Substitutions in a minibinder against NrnA

The target was the bifunctional oligoribonuclease and PAP phosphatase NrnA.

Target sequence: MISTLNEIMKCIEDNDTIIIHRHVRPDPDAYGSQLGLKYYIQQKFPQKQVFAVGEAESSLSFIGELDNIDDKTYQDALVIVCDTANAPRIDDERYSTGRKLIKIDHHPAVDQYGDINLVNTNASSTSEIIYDLISHFNDEAIVNKDIASVLYLGIVGDTGRFLFNNTSEHTMEIAGKLIGHDIDHNALLNKMMEKDPKMLPFQGYVLQHFELMGDGFCQVKITEDVLEQFGIQPNEASQFVNTIADIKGLKIWVFAVDEGSEIRCRLRSKGQLIINDIAQDFGGGGHPNASGVSVDSWDEFEQLATALRTKLN

Starting binder sequence: RDKYEILENPEEMTEEDIKELLKDPDDQDAFEAILLGEDGELNQEKYKQFSAYLSSTEIFKLAGLI

Predicted structure:
């Protein structure tokens, strides 16, 4: 890994034009690693031309802007692909038309498509790897607000705001150093967490209209009228099945959505309490703690709910 | 082919397979069950496996985390 870092920097030093790609349908780490690397190279080597290419994602445009470049720019360019596990997912097919190709990634090493491949599967994110590269070359002093902001967002995105088990002591150390570069981390996180305004009123409806029983059973029933009221499609409503999951004492819950031709019920349970056998009795199925059932009426839903509650004594 | 067997071996799925699976509500339930552990938290190994084929945003939405 250290020799690979030195080899990558040598390639950067030897090339006047650097083009940075990431995967299609980008997430915050795709943006953060791509732009973080672009901005870092620009700061370290002001004479170089450094471009970030790919199709913009409107929800992530607040992170930074991408570049639109001609095919001929690739003729003498070093190409670096960030955060992309396999070649088919690389955004913009021109990645293969440069002089040399570098992969920088944290995903499982399923495709070593680069001439040089830096893959650290223990890193939380590719943005974390970009910071490790900067630190390896003792370049922390040139990290500015723009570099730190985009790398911070990339790390936050892939760790679920540090809630997930991919968050290491090293991850937290880097995040602390990035905040130290005068970023407005509260403003950045607020921007990343913004929701479509129709989704918040619907979530409010779910929070207000769950029916919690004294035995640890809870149900939420979403009628066609409710979907219409909030402008929510049935598949959008499914995103809220776990809205009530943290209720104290909750053991089994059901999220039922009337799709017109049927009522789709999403069943959940905690721990060793399984519910997929009940789902099978009603013609559905799934995993022990997360199953699905379609019923034809709210009367049949009540039969399903009664059956589920038999698990609770 | 058993849907749950396919979802447990994501390296055998194509981009098109994933798009088709994401359109079906039953497949979304199967994704959530596979992505979450017993405590309702994101399964790190499954997140890592699927991250090669889906963006983190897509995975979190399927897991009900955003």

Nothing here was measured: all structures and outcomes are computed predictions.

The first step was S51Y, in the binder's fourth helix, where Ser51 hydrogen-bonded through its backbone to target His107. The predicted verdict was strongly destabilizing for binding. The variant could not be placed reliably on the target, perhaps because there was no room for a tyrosine ring. The starting design remained the baseline.

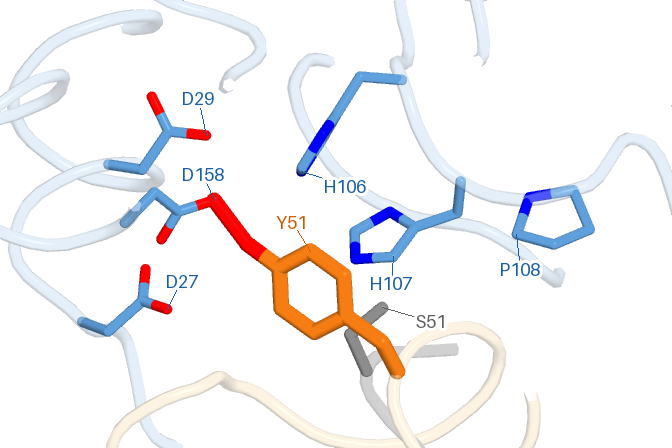
S51Y near target His107, Pro108 and Asp158, with the old side chain in gray, the new one in orange and target residues in blue. These views use one predicted model apiece and draw its polar contacts as dashes; a bond that most other predictions lack is treated as absent in the text.

Y4N+G64R changed two peripheral residues: Tyr4, in the first helix, grazed target Gly285, Gly286 and His287, and loop residue Gly64 grazed target Gln239 and Asn242. Relative to the baseline, the pair hardly altered the predicted association and was dropped. Asn4 made no lasting contact. Arg64 rested against target Ser238 and Val241 but lay near the like-charged target Arg266, and binder Glu15 lost its salt bridges to target Arg25 and Arg89. Gains and losses may have cancelled.

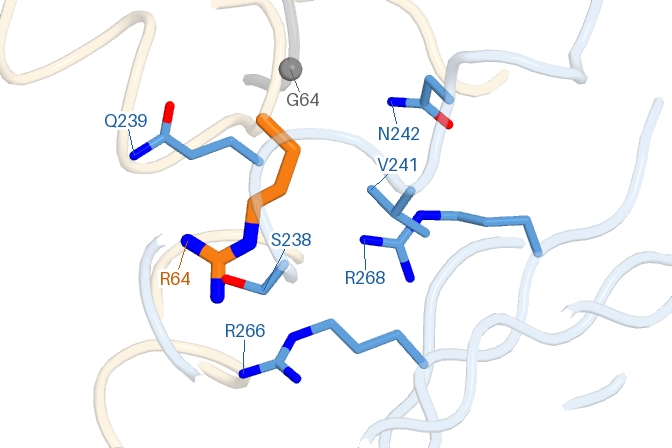
G64R with target Ser238, Val241 and Arg266.

In E32N+L65F, the third helix gave up Glu32, which hydrogen-bonded to target Asn242 and paired with target Arg268, while a loop gave up Leu65, which lay against target Phe164. By prediction this was probably a neutral change, and the baseline stood. Asn32 held neither partner, Phe65 kept the Phe164 contact, and binder Tyr47 and Lys48 lost hydrogen bonds. New packing by binder Ala52 and Tyr53 around target Val110 may have compensated.

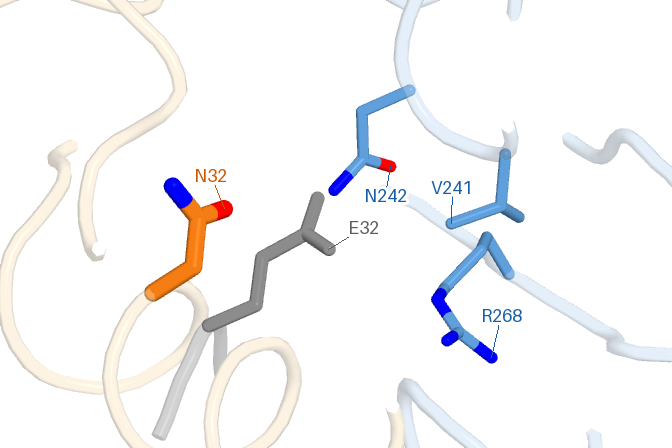
E32N with target Val241, Asn242 and Arg268.

F60Q replaced a fifth-helix phenylalanine that also leaned on target Phe164. Compared with the baseline, it produced tighter predicted binding and was carried forward. Gln60 still touched Phe164 and added a hydrogen bond to the backbone of target Gly157, while binder Tyr47 gained contact with Phe164. Glutamine seemed long enough to preserve the packing while offering an amide to a polar group that phenylalanine could not satisfy.

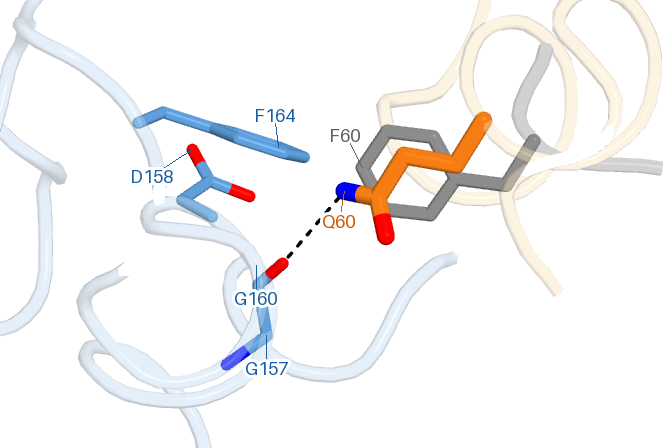
F60Q with target Gly157, Asp158 and Phe164.

S51Y+A52E altered neighbors whose backbones hydrogen-bonded to the target, Ser51 to His107 and Ala52 to Asn86 and Arg89. Set against the baseline, its modelled binding was far inferior, and it was discarded. No dependable binding arrangement emerged. Tyr51 had done the same alone, so this step said little about Glu52.

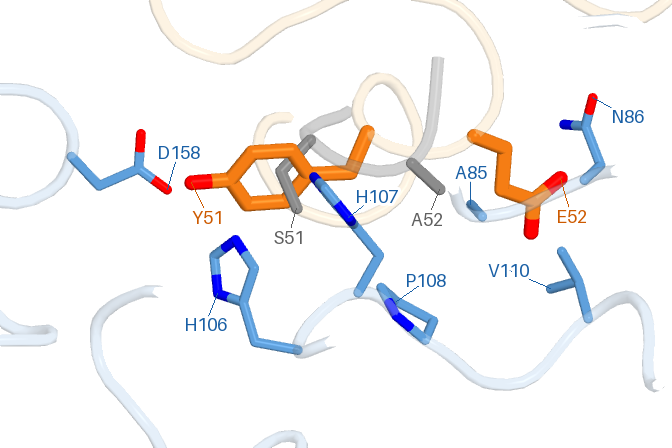
S51Y+A52E with target Asn86, His107 and Pro108.

Next came D29E+E38L. Binder Asp29, in the third helix, formed salt bridges with target Arg266 and Arg268. Loop residue Glu38 made a backbone hydrogen bond with target Gly271 and also bonded to target Gln272. With both substitutions in place, the target was predicted to be engaged less well, and neither was kept. Glu29 retained only Arg268, and Leu38 merely brushed the target loop. Either loss could have mattered.

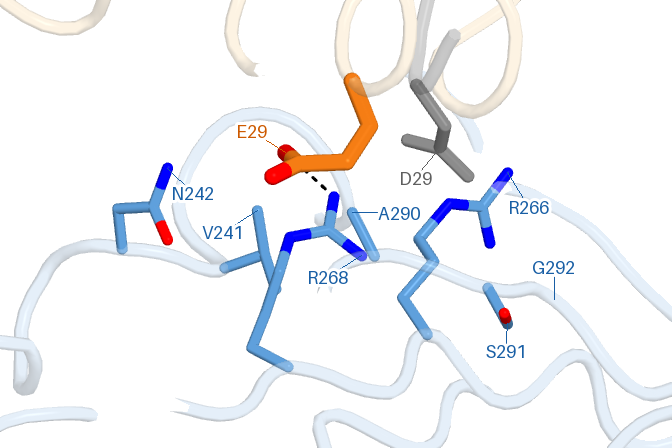
D29E with target Arg266, Arg268 and Ser291.

The following step tried D29E alone, changing only the aspartate that bridged those two arginines. The computed verdict was destabilizing for binding, so Asp29 stayed. This time Glu29 had no persistent target contact, and binder Glu32 lost its bond to target Asn242. Since the charge was unchanged, the extra methylene probably put the carboxylate out of register with the arginines.

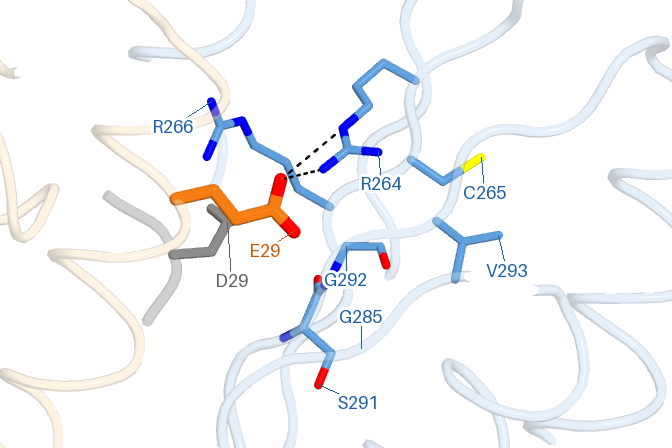
D29E with target Arg264, Arg266 and Ser291.

D2R+E58D changed Asp2, a loop residue with no regular partner, and Glu58, in the fifth helix, which both lay along target Arg25 and formed a salt bridge with it. Relative to the baseline, the pair weakened the predicted association and was set aside. Arg2 found no partner either. Asp58 kept the salt bridge but lost the packing, while binder Ile18 came against Arg25. The shorter acid may have fitted less well, though the charge reversal at position 2 could also have contributed.

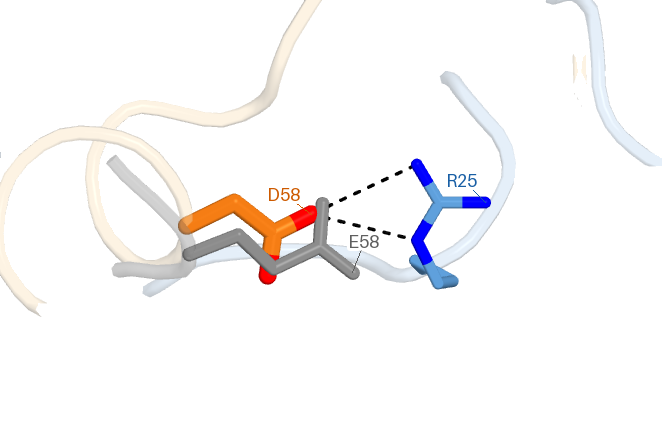
E58D with target Arg25.

I18A+A33G trimmed Ile18, which skimmed target Arg25 from the second helix, and Ala33, which sat against target His287 and Ala290 from the third. The prediction marked this as probably a better binder, and it became the baseline. Ala18 still only skimmed Arg25, while the Gly33 backbone hydrogen-bonded to His287. Binder Asp29 gained contact with target Ser291, although binder Tyr53 lost its bond to target Arg89. Removing the methyl at position 33 may have allowed a closer approach, but neither substitution was tested alone.

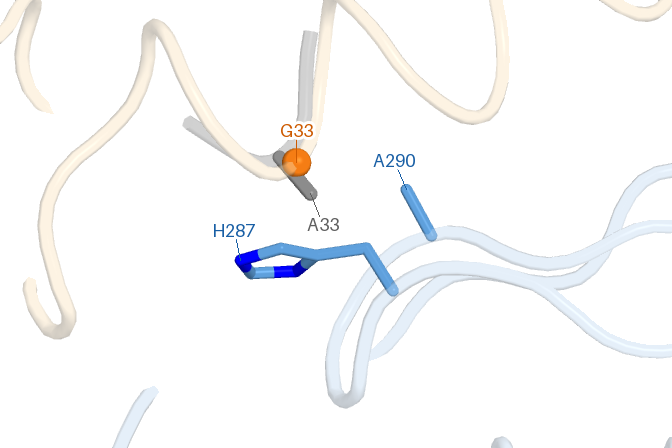
A33G with target His287 and Ala290.

Y4K returned to the binder tyrosine that lightly touched target Gly286 and His287. It produced looser predicted binding than the baseline and was not retained. Lys4 made no stable contact, and packing was lost between binder Asp29 and target Arg266 and between binder Lys48 and target Thr121. Asparagine had been tolerated here alongside G64R, so the added positive charge may have mattered more than the missing ring.

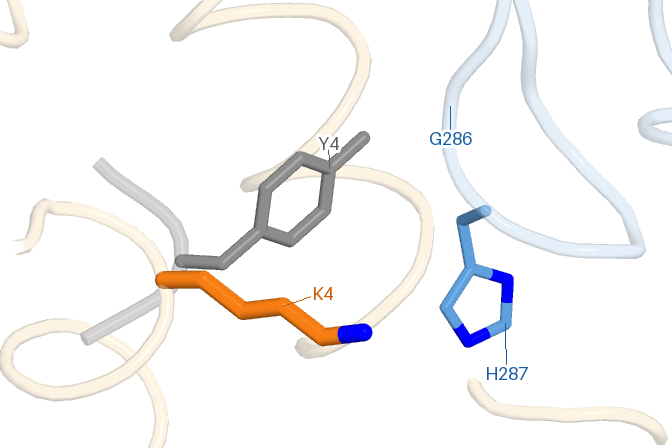
Y4K with target Gly286 and His287.

P25D+S56Y involved binder Pro25, which had no settled contact from the third helix, and Ser56, which hydrogen-bonded to target Asp27 and Asp158 from the fifth. Against the baseline, predicted binding proved far inferior, and the pair was rejected. The modelled complex was too uncertain to read contacts from. A bulky ring probably could not replace a small hydroxyl held by two aspartates, though P25D might have shared the blame.

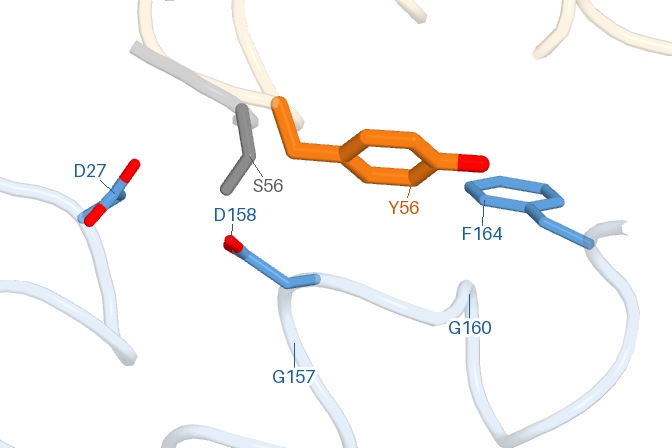
S56Y laid onto the earlier design's pose, with target Asp27, Asp158 and Phe164.

T57V+E58I made two fifth-helix residues hydrophobic. Thr57 had only brushed target Asp27 and Pro28, whereas Glu58 paired with target Arg25. With these in place, modelled engagement of the target was far worse, and the baseline held. No trustworthy placement was found. Isoleucine cannot form a salt bridge, a plausible cause, although its effect was not separated from that of Val57.

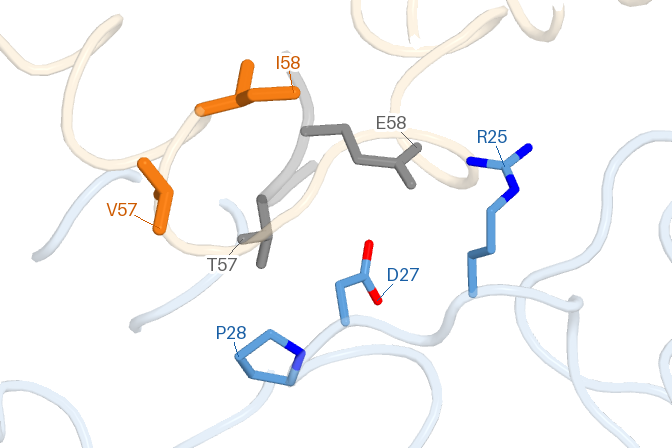
T57V+E58I laid onto the earlier design's pose, with target Arg25, Asp27 and Pro28.

E38P+K48R changed Glu38, bonded to target Gly271 and Gln272, and fourth-helix Lys48, which lay against target Pro108 and Thr121 and hydrogen-bonded to the latter's backbone. The predicted verdict was about neutral for binding, and the pair was left behind. Pro38 preserved the backbone bond to Gly271, and Arg48 still touched Pro108. The lost bonds to Gln272 and Thr121 appeared dispensable in this combination.

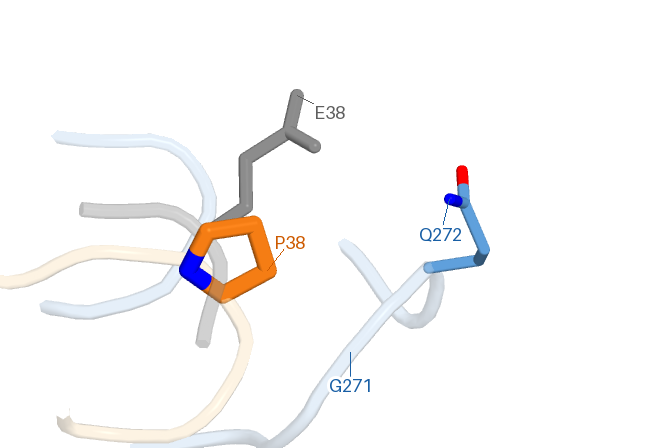
E38P with target Gly271 and Gln272.

D27L+A52S replaced the binder's own Asp27, a third-helix residue without a consistent contact, and Ala52, whose backbone bonded to target Asn86. Relative to the baseline, the pair strengthened the predicted association and was adopted. Leu27 remained without a partner, Ser52 kept the same bond, and binder Ala30 gained contact with target Gly286. These small shifts did not clearly explain the gain or show which substitution supplied it.

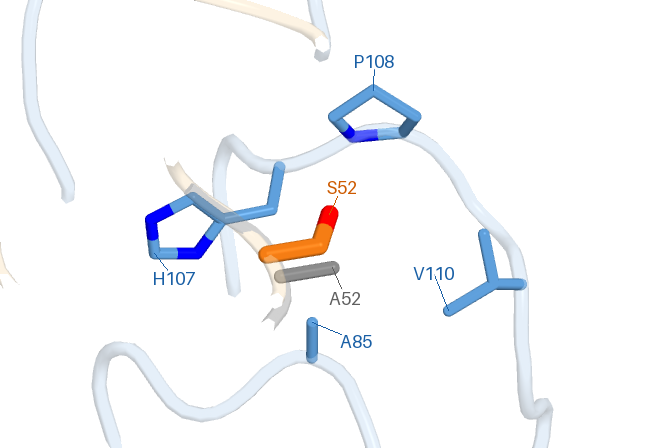
A52S with target Ala85, His107, Pro108 and Val110.

S51Q lengthened the serine whose backbone bonded to target His107. By prediction it was probably a worse binder, so Ser51 stayed. Gln51 pressed against His107 and hydrogen-bonded to target Asp158, but the backbone bond disappeared. Other contacts came and went, with binder Glu32 losing a salt bridge to target Arg266. Together with the tyrosine result, this suggested that position 51 needed a small side chain.

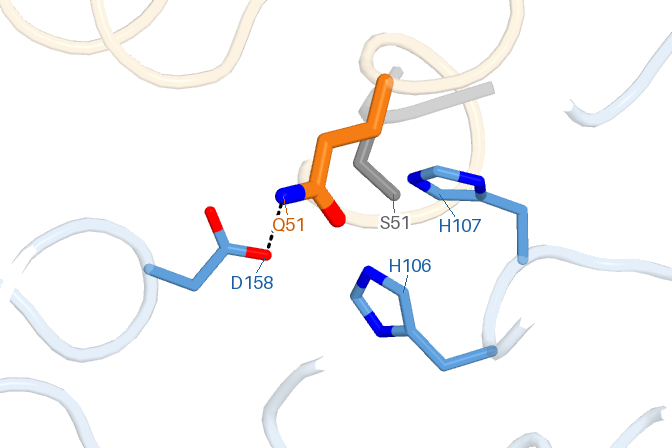
S51Q with target His106, His107 and Asp158.

The best design of the series carried I18A+D27L+A33G+A52S+F60Q. It was predicted to bind far better than the start, with a confidently modelled interface.

Final binder sequence: RDKYEILENPEEMTEEDAKELLKDPDLQDAFEGILLGEDGELNQEKYKQFSSYLSSTEIQKLAGLI

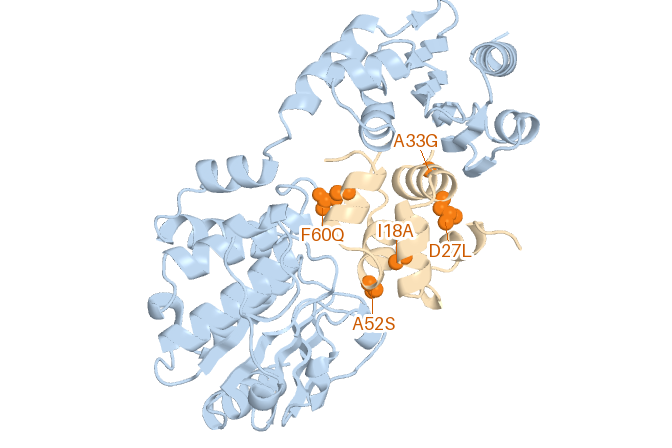
The whole final complex, with the target in pale blue, the binder in pale orange and side chains that differ from the start as orange spheres.

Overall, the predictions favored acidic binder residues facing the target's arginines: Glu15 and Glu58 at Arg25, and Asp26, Asp29 and Glu32 at the cluster of Arg264, Arg266 and Arg268. Length counted as well as charge, with aspartate preferred at position 29 and probably glutamate at 58, while Glu32 appeared more replaceable. Around target Phe164, they favored packing by binder Leu42, Gln44, Tyr47 and Leu65, plus a glutamine at 60 that could also reach the target backbone.

They also favored small residues at the binder's hydrogen-bonding positions 51 and, on the evidence of paired substitutions, 33 and 56: serine, glycine and serine respectively. The changes they argued against were bulk at 51, a longer acid at 29, lysine at 4 and, less certainly, a ring at 56 or a hydrophobic residue at 58.